# Reading a Helical Binder Against a Lysine-Rich Endonuclease Surface

## The target and its site

The target is a putative endonuclease from Gammaproteobacteria, and the chain shown may be one domain of it.

Target sequence: MTEKTAAQWSVYLIRTASNQLYCGVTTDVERRFSEHQNSKKGAKFLKGKGPLALAWSEPVGDKKTAMRLEYKIKQLSKAQKESIVNKTLQINALL

The site combines grease with charge. Target residues Phe45, Met67 and Tyr71 offer nonpolar or aromatic surface, and Tyr22 adds another ring from a strand. Around them stand the basic residues Lys44, Lys63, Lys64, Arg68, Lys74 and Lys81, with a single acid, Glu70, among them.

The binder is an 87-residue helical minibinder.

Starting binder sequence: GEEEEEEEAEAAVRIVEEYVEEYGKIIKKSKNPDELYEALREFMDYIHEMLESKDFSPKQRAKIKKKQDEAVEAAFEEIDRLEEEEQ

The predicted pose of the binder on its target:
């Protein structure tokens, strides 16, 4: 019997070597970060911009919520994204 | 001058509009919600990179973002439809 809860989506920010912050979403932060860092499956934006660091992540619930947050976070300034990393801006305020 | 800038703005917007329409058609052809989410992210990354890498005026940026918003909402509607069909 495989009883799995609904997939838990997370939103995350990845820091590049040049100190940019890239926002994405996934059901498995460790797997997705490894794909960005170690494989061709990673985002095109991140290719050649290593070393990468996972600066922040947070579980957010379902797919739609995660994608809406990703869209809103991608619209933010660098300073606002840094505020998410430093936890002075809570992503619930973006909903 | 400003007339020349408006012509460049309209040309740039039309190029982006064509891309948005083509990508939207590809998105709607997917029968897998997970593939749709991935395609939507690639689309958002593309528009972000374009807005960062090109000299668009504030007026041009507003037009592009409006088209992006429309495509994003359409993608969410299609994802909702596909997930309802998988009951």
């Amino acid at each position: 019997m495989t009883e799995k809860t609904a997939a838990q989506w997370s939103v995350y920010l990845i820091r590049t070597a040049s100190n940019q912050l890239y926002c994405g979403v996934t059901t498995d932060v460790e797997r997705r970060f490894s794909e960005h860092q170690n494989s061709k499956k990673g985002a095109k934006f991140l290719k050649g911009k290593g070393p990468l660091a996972l600066a922040w992540s947070e579980p957010v619930g379902d797919k739609k919520t995660a994608m809406r947050l990703e869209y809103k976070i991608k619209q933010l300034s660098k300073a606002q994204k840094e505020s998410i990393v430093n936890k002075t801006l809570q992503i619930n305020a973006l909903l | 001058g400003e007339e020349e800038e408006e012509e460049e703005a309209e040309a740039a917007v039309r190029i982006v509009e064509e891309y948005v329409e083509e990508y939207g058609k590809i998105i709607k052809k997917s029968k897998n919600p997970d593939e749709l989410y991935e395609a939507l992210r690639e689309f958002m990354d593309y528009i972000h990179e374009m807005l960062e890498s090109k000299d668009f005026s504030p007026k041009q940026r507003a037009k592009i973002k409006k088209k992006q918003d429309e495509a994003v909402e359409a993608a969410f509607e299609e994802i909702d439809r596909l997930e309802e069909e998988e009951q």

Two of its helices met the target. On helix 2, binder Tyr37 and Leu40 lay against Met67, Met44 touched Glu70 and Tyr71, and Asp45 paired with Lys74 and hydrogen-bonded to Tyr22. On helix 3, binder Gln68, Asp69 and Val72 met Tyr71, Phe76 covered Lys64, Met67 and Arg68, and Asp80 paired with Lys64.

The structures and the rankings are both computer predictions of interface quality; no experiment stands behind them. Each design below is compared with the baseline, the best design up to that point.

## Helix 3 beside Tyr71 and Gln75

The first design combined three binder edits: glutamate 38 to aspartate, lysine 65 to glutamine and glutamine 68 to leucine. Together they were predicted to be tolerated, with no real change, and the baseline stayed as it was. Asp38 lost the salt bridge that Glu38 had made with target Arg32. Gln65 kept the hydrogen bond to Gln75 and added one to Tyr71, while Leu68 still rested on Tyr71. Losses and gains may have roughly balanced.

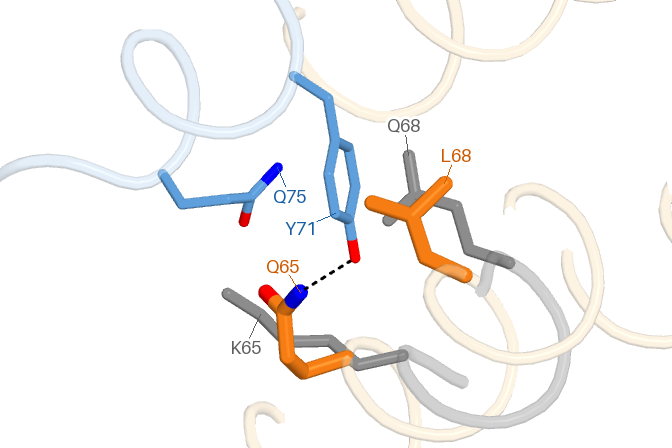
Lysine 65 to glutamine and glutamine 68 to leucine are shown near target Tyr71 and Gln75, with old side chains gray, new ones orange and target residues blue. These views use one predicted model apiece and draw its polar contacts as dashes; only those that persist from model to model count as bonds in the text.

The next design carried histidine 48 to arginine, lysine 65 to glutamine and phenylalanine 76 to tyrosine. By the score it was level with the baseline, which was kept. His48 had made no steady contact; Arg48 hydrogen-bonded to the backbone of Leu76 but sat near the like charge of Lys81. Gln65 again bonded to Tyr71 and Gln75. Tyr76 gained a hydrogen bond to the backbone of Met67 and touched Tyr71, but no longer covered Lys64. Elsewhere, binder Leu40 lost its contact with Met67.

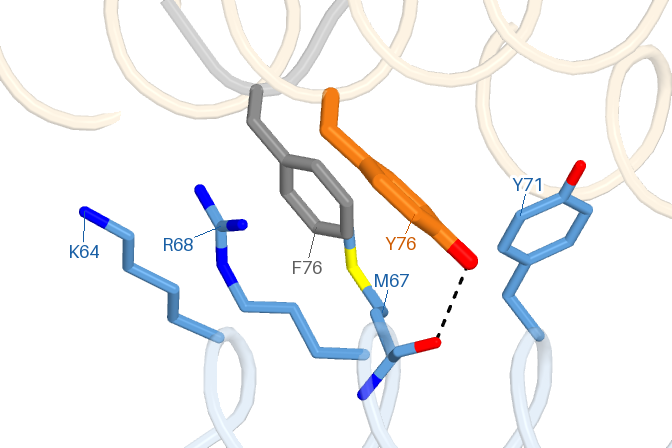
Phenylalanine 76 to tyrosine is shown with target Lys64, Met67, Arg68 and Tyr71.

## Helix 2 beside Tyr22 and Phe45

Here a single edit was made, histidine 48 to phenylalanine. It was computed to be favorable, and the design became the new baseline. Where His48 had touched nothing steadily, Phe48 lay against Tyr22, Phe45 and Lys74. A likely reason is that a nonpolar aromatic ring suits the two target rings.

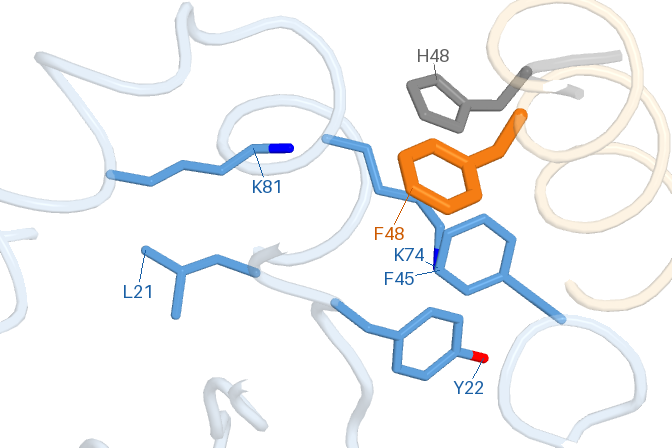
Histidine 48 to phenylalanine is shown with target Leu21, Tyr22, Phe45, Lys74 and Lys81.

## Both helices across Met67 and Tyr71

The following design joined tyrosine 37 to phenylalanine, aspartate 69 to methionine and glutamate 78 to lysine. Predicted affinity rose strongly, and all three edits were carried forward. Phe37 kept Tyr37's contacts with Lys63, Lys64 and Met67. Met69 only grazed Tyr71, giving up hydrogen bonds from both the backbone and the side chain of Asp69. Position 78 touched nothing before or after. New hydrogen bonds ran from Glu52 to Gln20 and from Gln68 to Gln75. The gain cannot be assigned to any one edit.

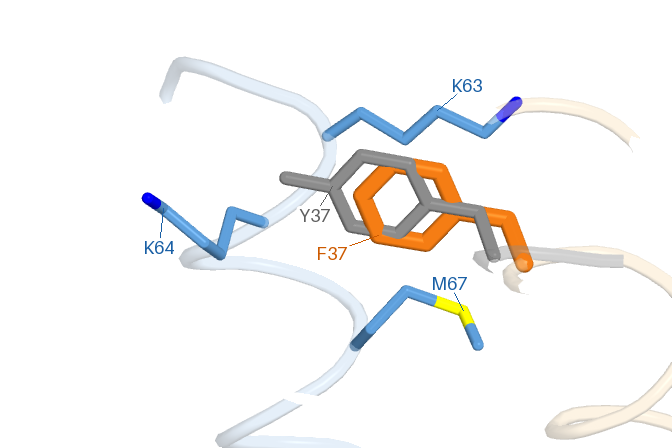
Tyrosine 37 to phenylalanine is shown with target Lys63, Lys64 and Met67.

Glutamine 68 to leucine was then tried alone. It was predicted to be strongly damaging, and the baseline was retained. Leu68 kept the contact with Tyr71 but lost the hydrogen bond to Gln75. Binder Phe48 also moved off Tyr22 and Phe45 and onto Tyr71. The same edit had been tolerated in company on the starting design, so its cost seems to depend on the surrounding interface.

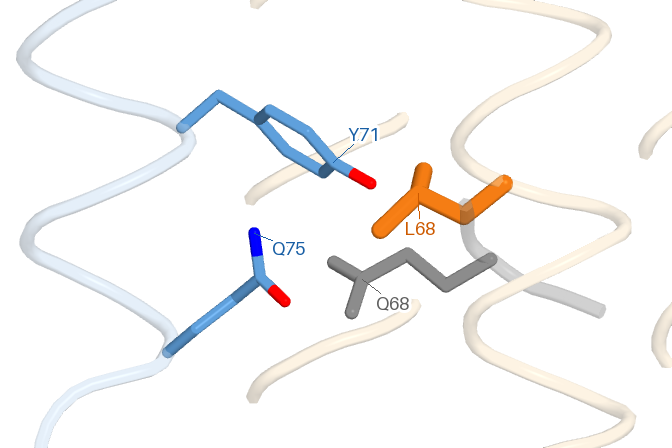
Glutamine 68 to leucine is shown with target Tyr71 and Gln75.

Another design changed lysine 65 to valine. By the score it was far inferior, and it was set aside. Lys65 had only brushed Gln75, whereas Val65 rested firmly on it. More contact did not help here, perhaps because a nonpolar side chain is a poor partner for a polar one.

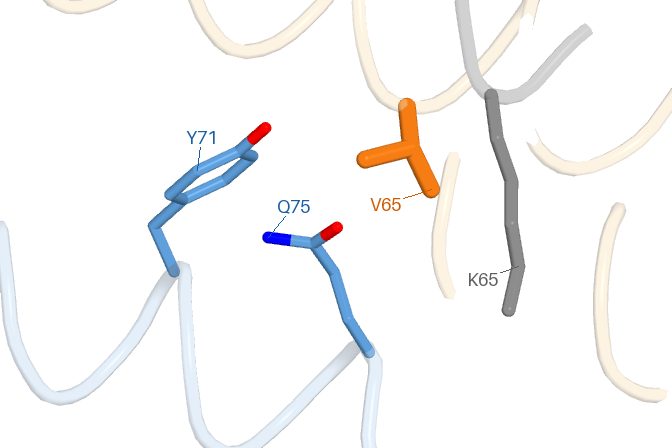
Lysine 65 to valine is shown with target Tyr71 and Gln75.

## The acids of helix 2 and the ring of helix 3

Aspartate 45 to methionine was the next edit. Predicted affinity fell sharply, and the baseline did not change. Asp45 had bonded to Tyr22 and paired with Lys74, despite the nearby like charge of Glu70. Met45 merely lay against Lys74. Binder Phe48 also left Tyr22 and Phe45. Losing the negative charge opposite Lys74 probably mattered.

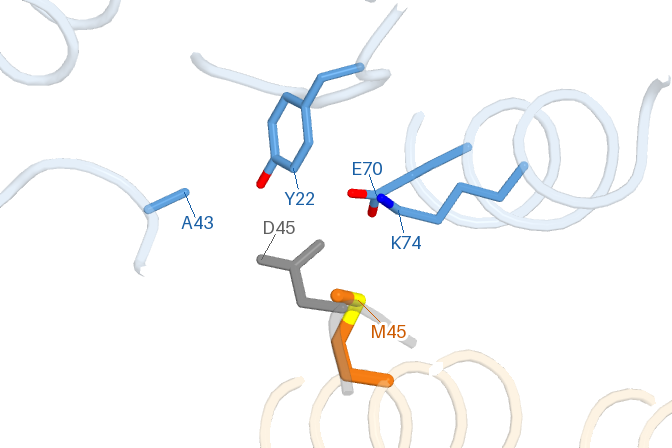
Aspartate 45 to methionine is shown with target Tyr22, Ala43, Glu70 and Lys74.

On helix 3, phenylalanine 76 was changed to glutamate. The edit was computed to be highly unfavorable and was not kept. Phe76 had covered Lys64, Met67 and Arg68; Glu76 touched only Met67 and formed no salt bridge with its basic neighbors. A charged chain is likely a weak substitute for a large nonpolar ring here.

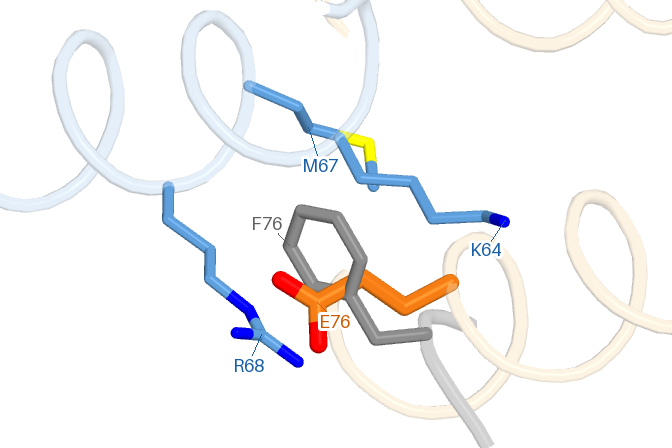
Phenylalanine 76 to glutamate is shown with target Lys64, Met67 and Arg68.

Glutamate 52 to aspartate kept the charge but shortened the side chain. It was predicted to be severely damaging, so the baseline stood. Glu52 had hydrogen-bonded to Gln20 and lain against Phe45, while Asp52 held neither contact steadily. The shorter chain may simply not reach. Binder Phe48 again shifted from Tyr22 and Phe45 to Tyr71.

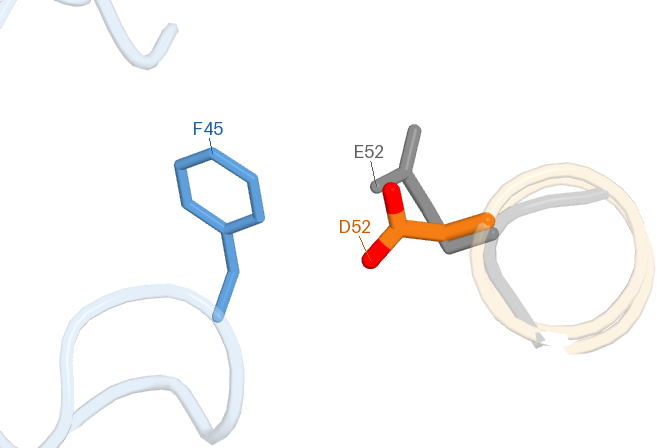
Glutamate 52 to aspartate is shown with target Phe45, the old binder laid onto the new pose.

## Helix 2 between Met67 and Phe45

Leucine 40 to threonine came next. It was predicted to be tolerated, neither better nor worse to any real degree, and the baseline was left alone. Both side chains rested on Met67, in keeping with the flat result.

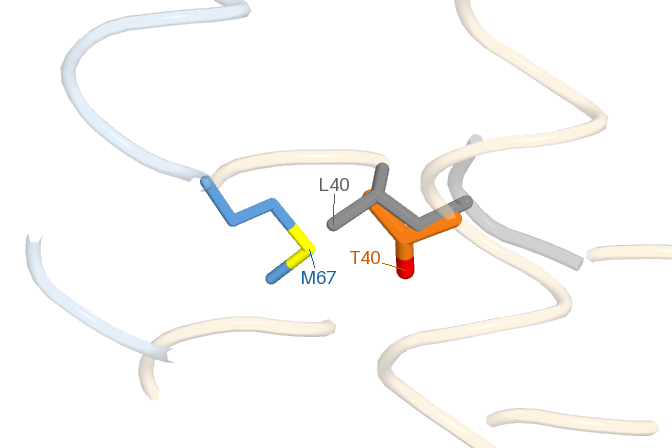
Leucine 40 to threonine is shown with target Met67.

A triple design made phenylalanine 48 to glutamate, glutamate 52 to lysine and glutamate 83 to asparagine. It was far inferior by the score and was dropped. Glu48 formed salt bridges with Lys74 and Lys81 but lost Tyr22 and Phe45. Lys52 made no steady contact, and Asn83 lost Glu83's salt bridge with Lys64. The new charge pairs evidently did not offset the combined losses in the model.

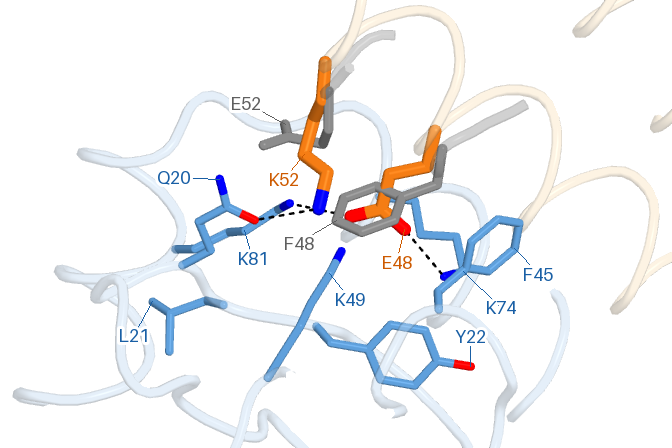
Phenylalanine 48 to glutamate and glutamate 52 to lysine are shown with target Gln20, Leu21, Tyr22, Phe45, Lys49, Lys74 and Lys81.

Three more edits were then combined: phenylalanine 37 to arginine, methionine 44 to isoleucine and aspartate 80 to glutamate. Predicted affinity fell steeply, and none was adopted. Arg37 still touched Lys63 and Met67, but placed a like charge beside Lys63, a plausible handicap. Ile44 traded Glu70 for Lys74 while staying on Tyr71, and Glu80 kept the salt bridge with Lys64. Binder Phe48 lost Tyr22 and Lys74. The separate effects remain unknown.

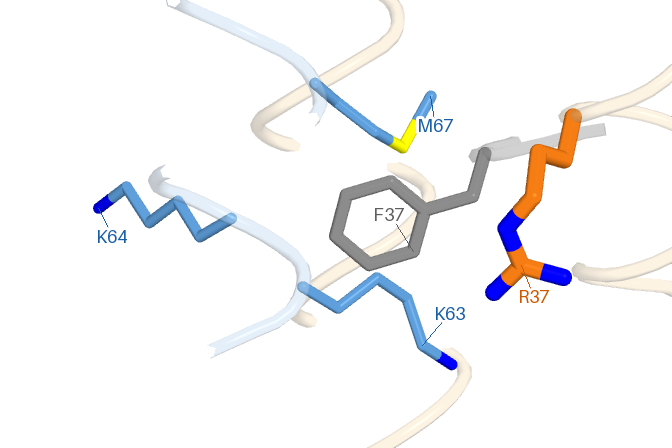
Phenylalanine 37 to arginine is shown with target Lys63, Lys64 and Met67.

The next set was phenylalanine 48 to leucine, glutamate 52 to serine and methionine 69 to isoleucine. As a group they were computed to be very unfavorable, and the baseline remained. Leu48 kept only Lys74, Ser52 lost both Gln20 and Phe45, and Ile69 grazed Tyr71 just as Met69 had. This design alone could not show which edit did the harm.

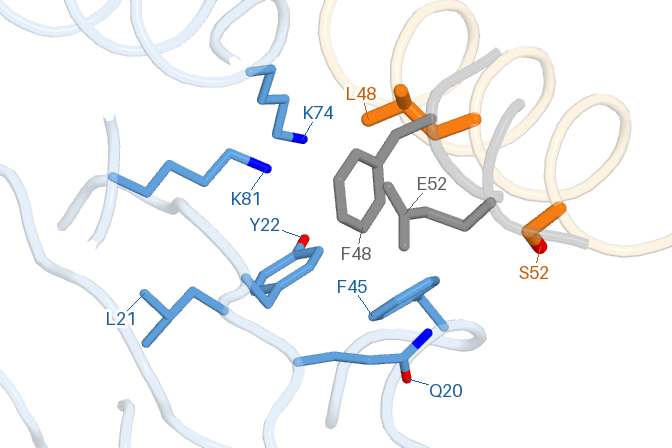
Phenylalanine 48 to leucine and glutamate 52 to serine are shown with target Gln20, Leu21, Tyr22, Phe45, Lys74 and Lys81.

Position 40 was revisited with leucine 40 to glutamine. The design was inferior by the score, plainly though not drastically, and was not carried forward. Gln40 still lay against Met67, as leucine and threonine had, so the contacts do not explain the drop.

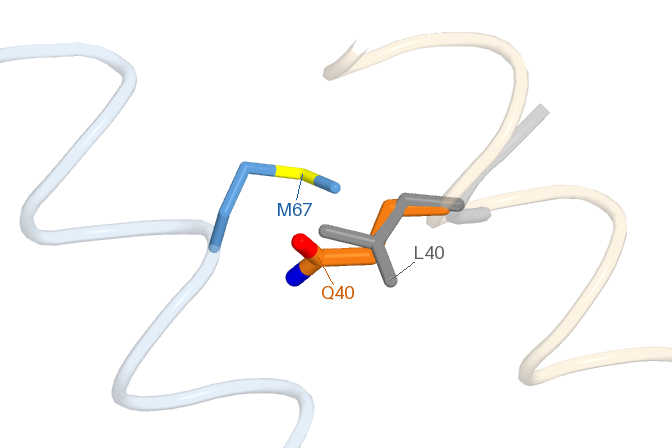
Leucine 40 to glutamine is shown with target Met67.

Phenylalanine 48 to leucine was also tested by itself. It was predicted to be strongly damaging, and Phe48 stayed. Leu48 again held Lys74 but not Tyr22 or Phe45, and binder Glu52 lost Phe45 too. With no other edit present, the fall belongs to this one; leucine's smaller, non-aromatic side chain is the likely reason.

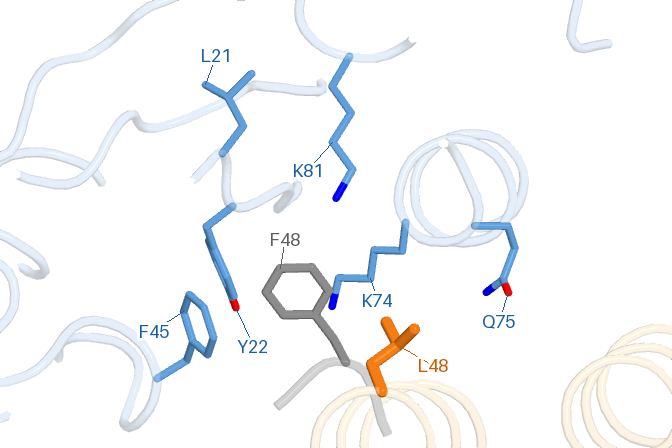
Phenylalanine 48 to leucine is shown with target Leu21, Tyr22, Phe45, Lys74 and Gln75.

## The nonpolar seam at Tyr71

On helix 3, valine 72 was changed to alanine. Predicted affinity dropped greatly, and the baseline kept its valine. Ala72 still met Tyr71, but it is smaller and probably fills less space there. Elsewhere, binder Phe48 lost Lys74 and Phe76 lost Lys64.

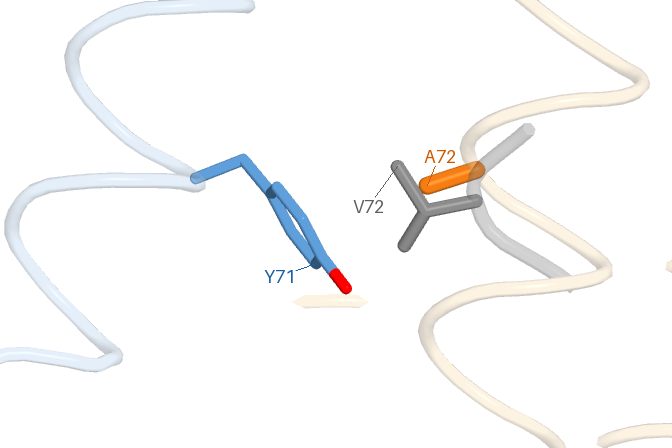
Valine 72 to alanine is shown with target Tyr71.

Across the seam, methionine 44 was changed to leucine. This was predicted to be advantageous, and the edit entered the baseline. Leu44 touched Glu70 and Tyr71 just as Met44 had, while the hydrogen bond from Glu52 to Gln20 disappeared. The listed contacts therefore do not account for the gain.

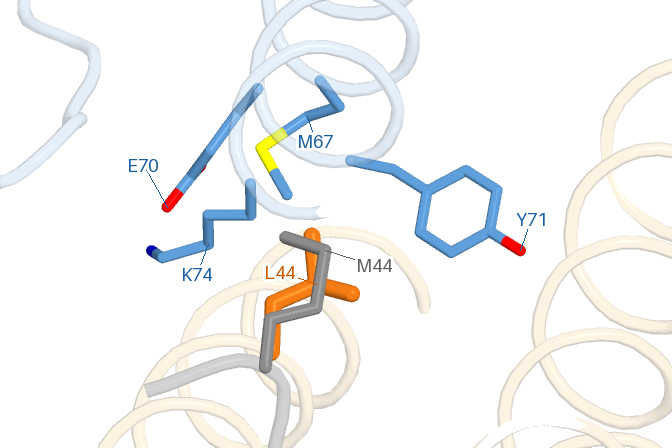
Methionine 44 to leucine is shown with target Met67, Glu70, Tyr71 and Lys74.

Another design combined arginine 41 to phenylalanine, glutamate 52 to leucine and valine 72 to glutamate. It was far inferior by the score and was rejected. Before the edits, Arg41 lay on Met67, Glu52 on Phe45 and Val72 on Tyr71. Afterwards the model could not place the binder reliably, so no new contacts can be read and no single edit can be blamed.

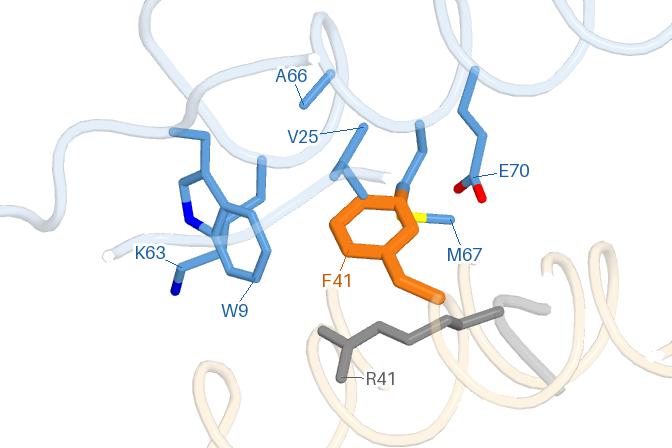
Arginine 41 to phenylalanine is shown with target Trp9, Val25, Lys63, Ala66, Met67 and Glu70.

The next design brought together aspartate 45 to glutamate, glutamine 68 to leucine and methionine 69 to alanine. The set was computed to be strongly unfavorable, and the baseline was unchanged. Glu45 kept every contact of Asp45, including the salt bridge with Lys74. Leu68 stayed on Tyr71, and Ala69 only skimmed it. Binder Leu44 lost Glu70, and Phe48 lost Tyr22 and Phe45. The blame cannot be divided among the edits.

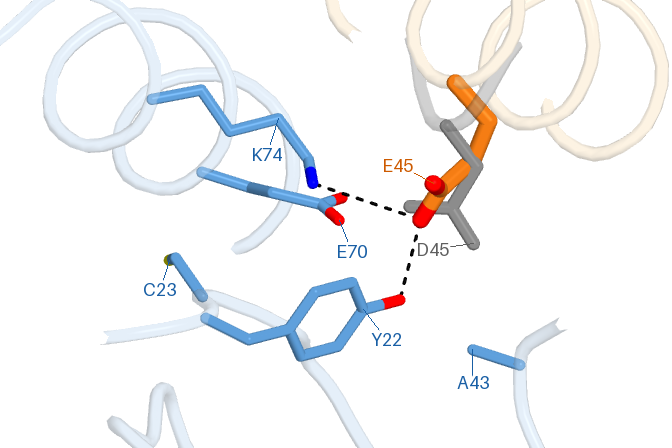
Aspartate 45 to glutamate is shown with target Tyr22, Cys23, Ala43, Glu70 and Lys74.

## The final complex

The overall best design was the one that added leucine 44. It differed from the start by phenylalanine 37, leucine 44, phenylalanine 48, methionine 69 and lysine 78, and was far superior by the score.

Final binder sequence: GEEEEEEEAEAAVRIVEEYVEEYGKIIKKSKNPDELFEALREFLDYIFEMLESKDFSPKQRAKIKKKQMEAVEAAFEKIDRLEEEEQ

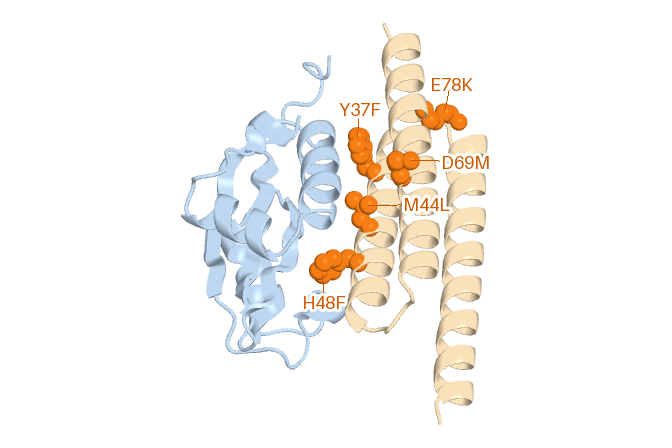
The whole final complex is shown with the target pale blue, the binder pale orange and the side chains that differ from the start as orange spheres.

## What this target wants from a binder

The predictions favor a nonpolar core with acids placed to meet the lysines. Position 48 gives the clearest lesson: phenylalanine reached Tyr22, Phe45 and Lys74, and leucine alone was much worse. At position 76, a large aromatic side chain suits Lys64, Met67 and Arg68; tyrosine was tolerated alongside other edits, but glutamate alone was not. Valine 72 was favored over the smaller alanine against Tyr71, and leucine 44 over methionine, though the contacts do not say why.

Among the acids, aspartate 45 is favored over methionine opposite Lys74 and Tyr22; glutamate there was never tested alone. Position 52 favors glutamate, whose shorter relative aspartate lost Phe45. Acids at 80 and 83 pair with Lys64, but their separate worth was not isolated.

Glutamine 68 is preferred in the improved interface, and position 65 is better polar than valine. Position 40 accepts leucine or threonine more readily than glutamine. Phenylalanine 37 arrived with two other edits, so its own share is uncertain.

The predictions advise against trading the ring at 48 for a smaller side chain, or the acid at 45 for a neutral one. They also hint, less firmly, against a positive charge at 37 beside Lys63, since arginine was tried there only in company.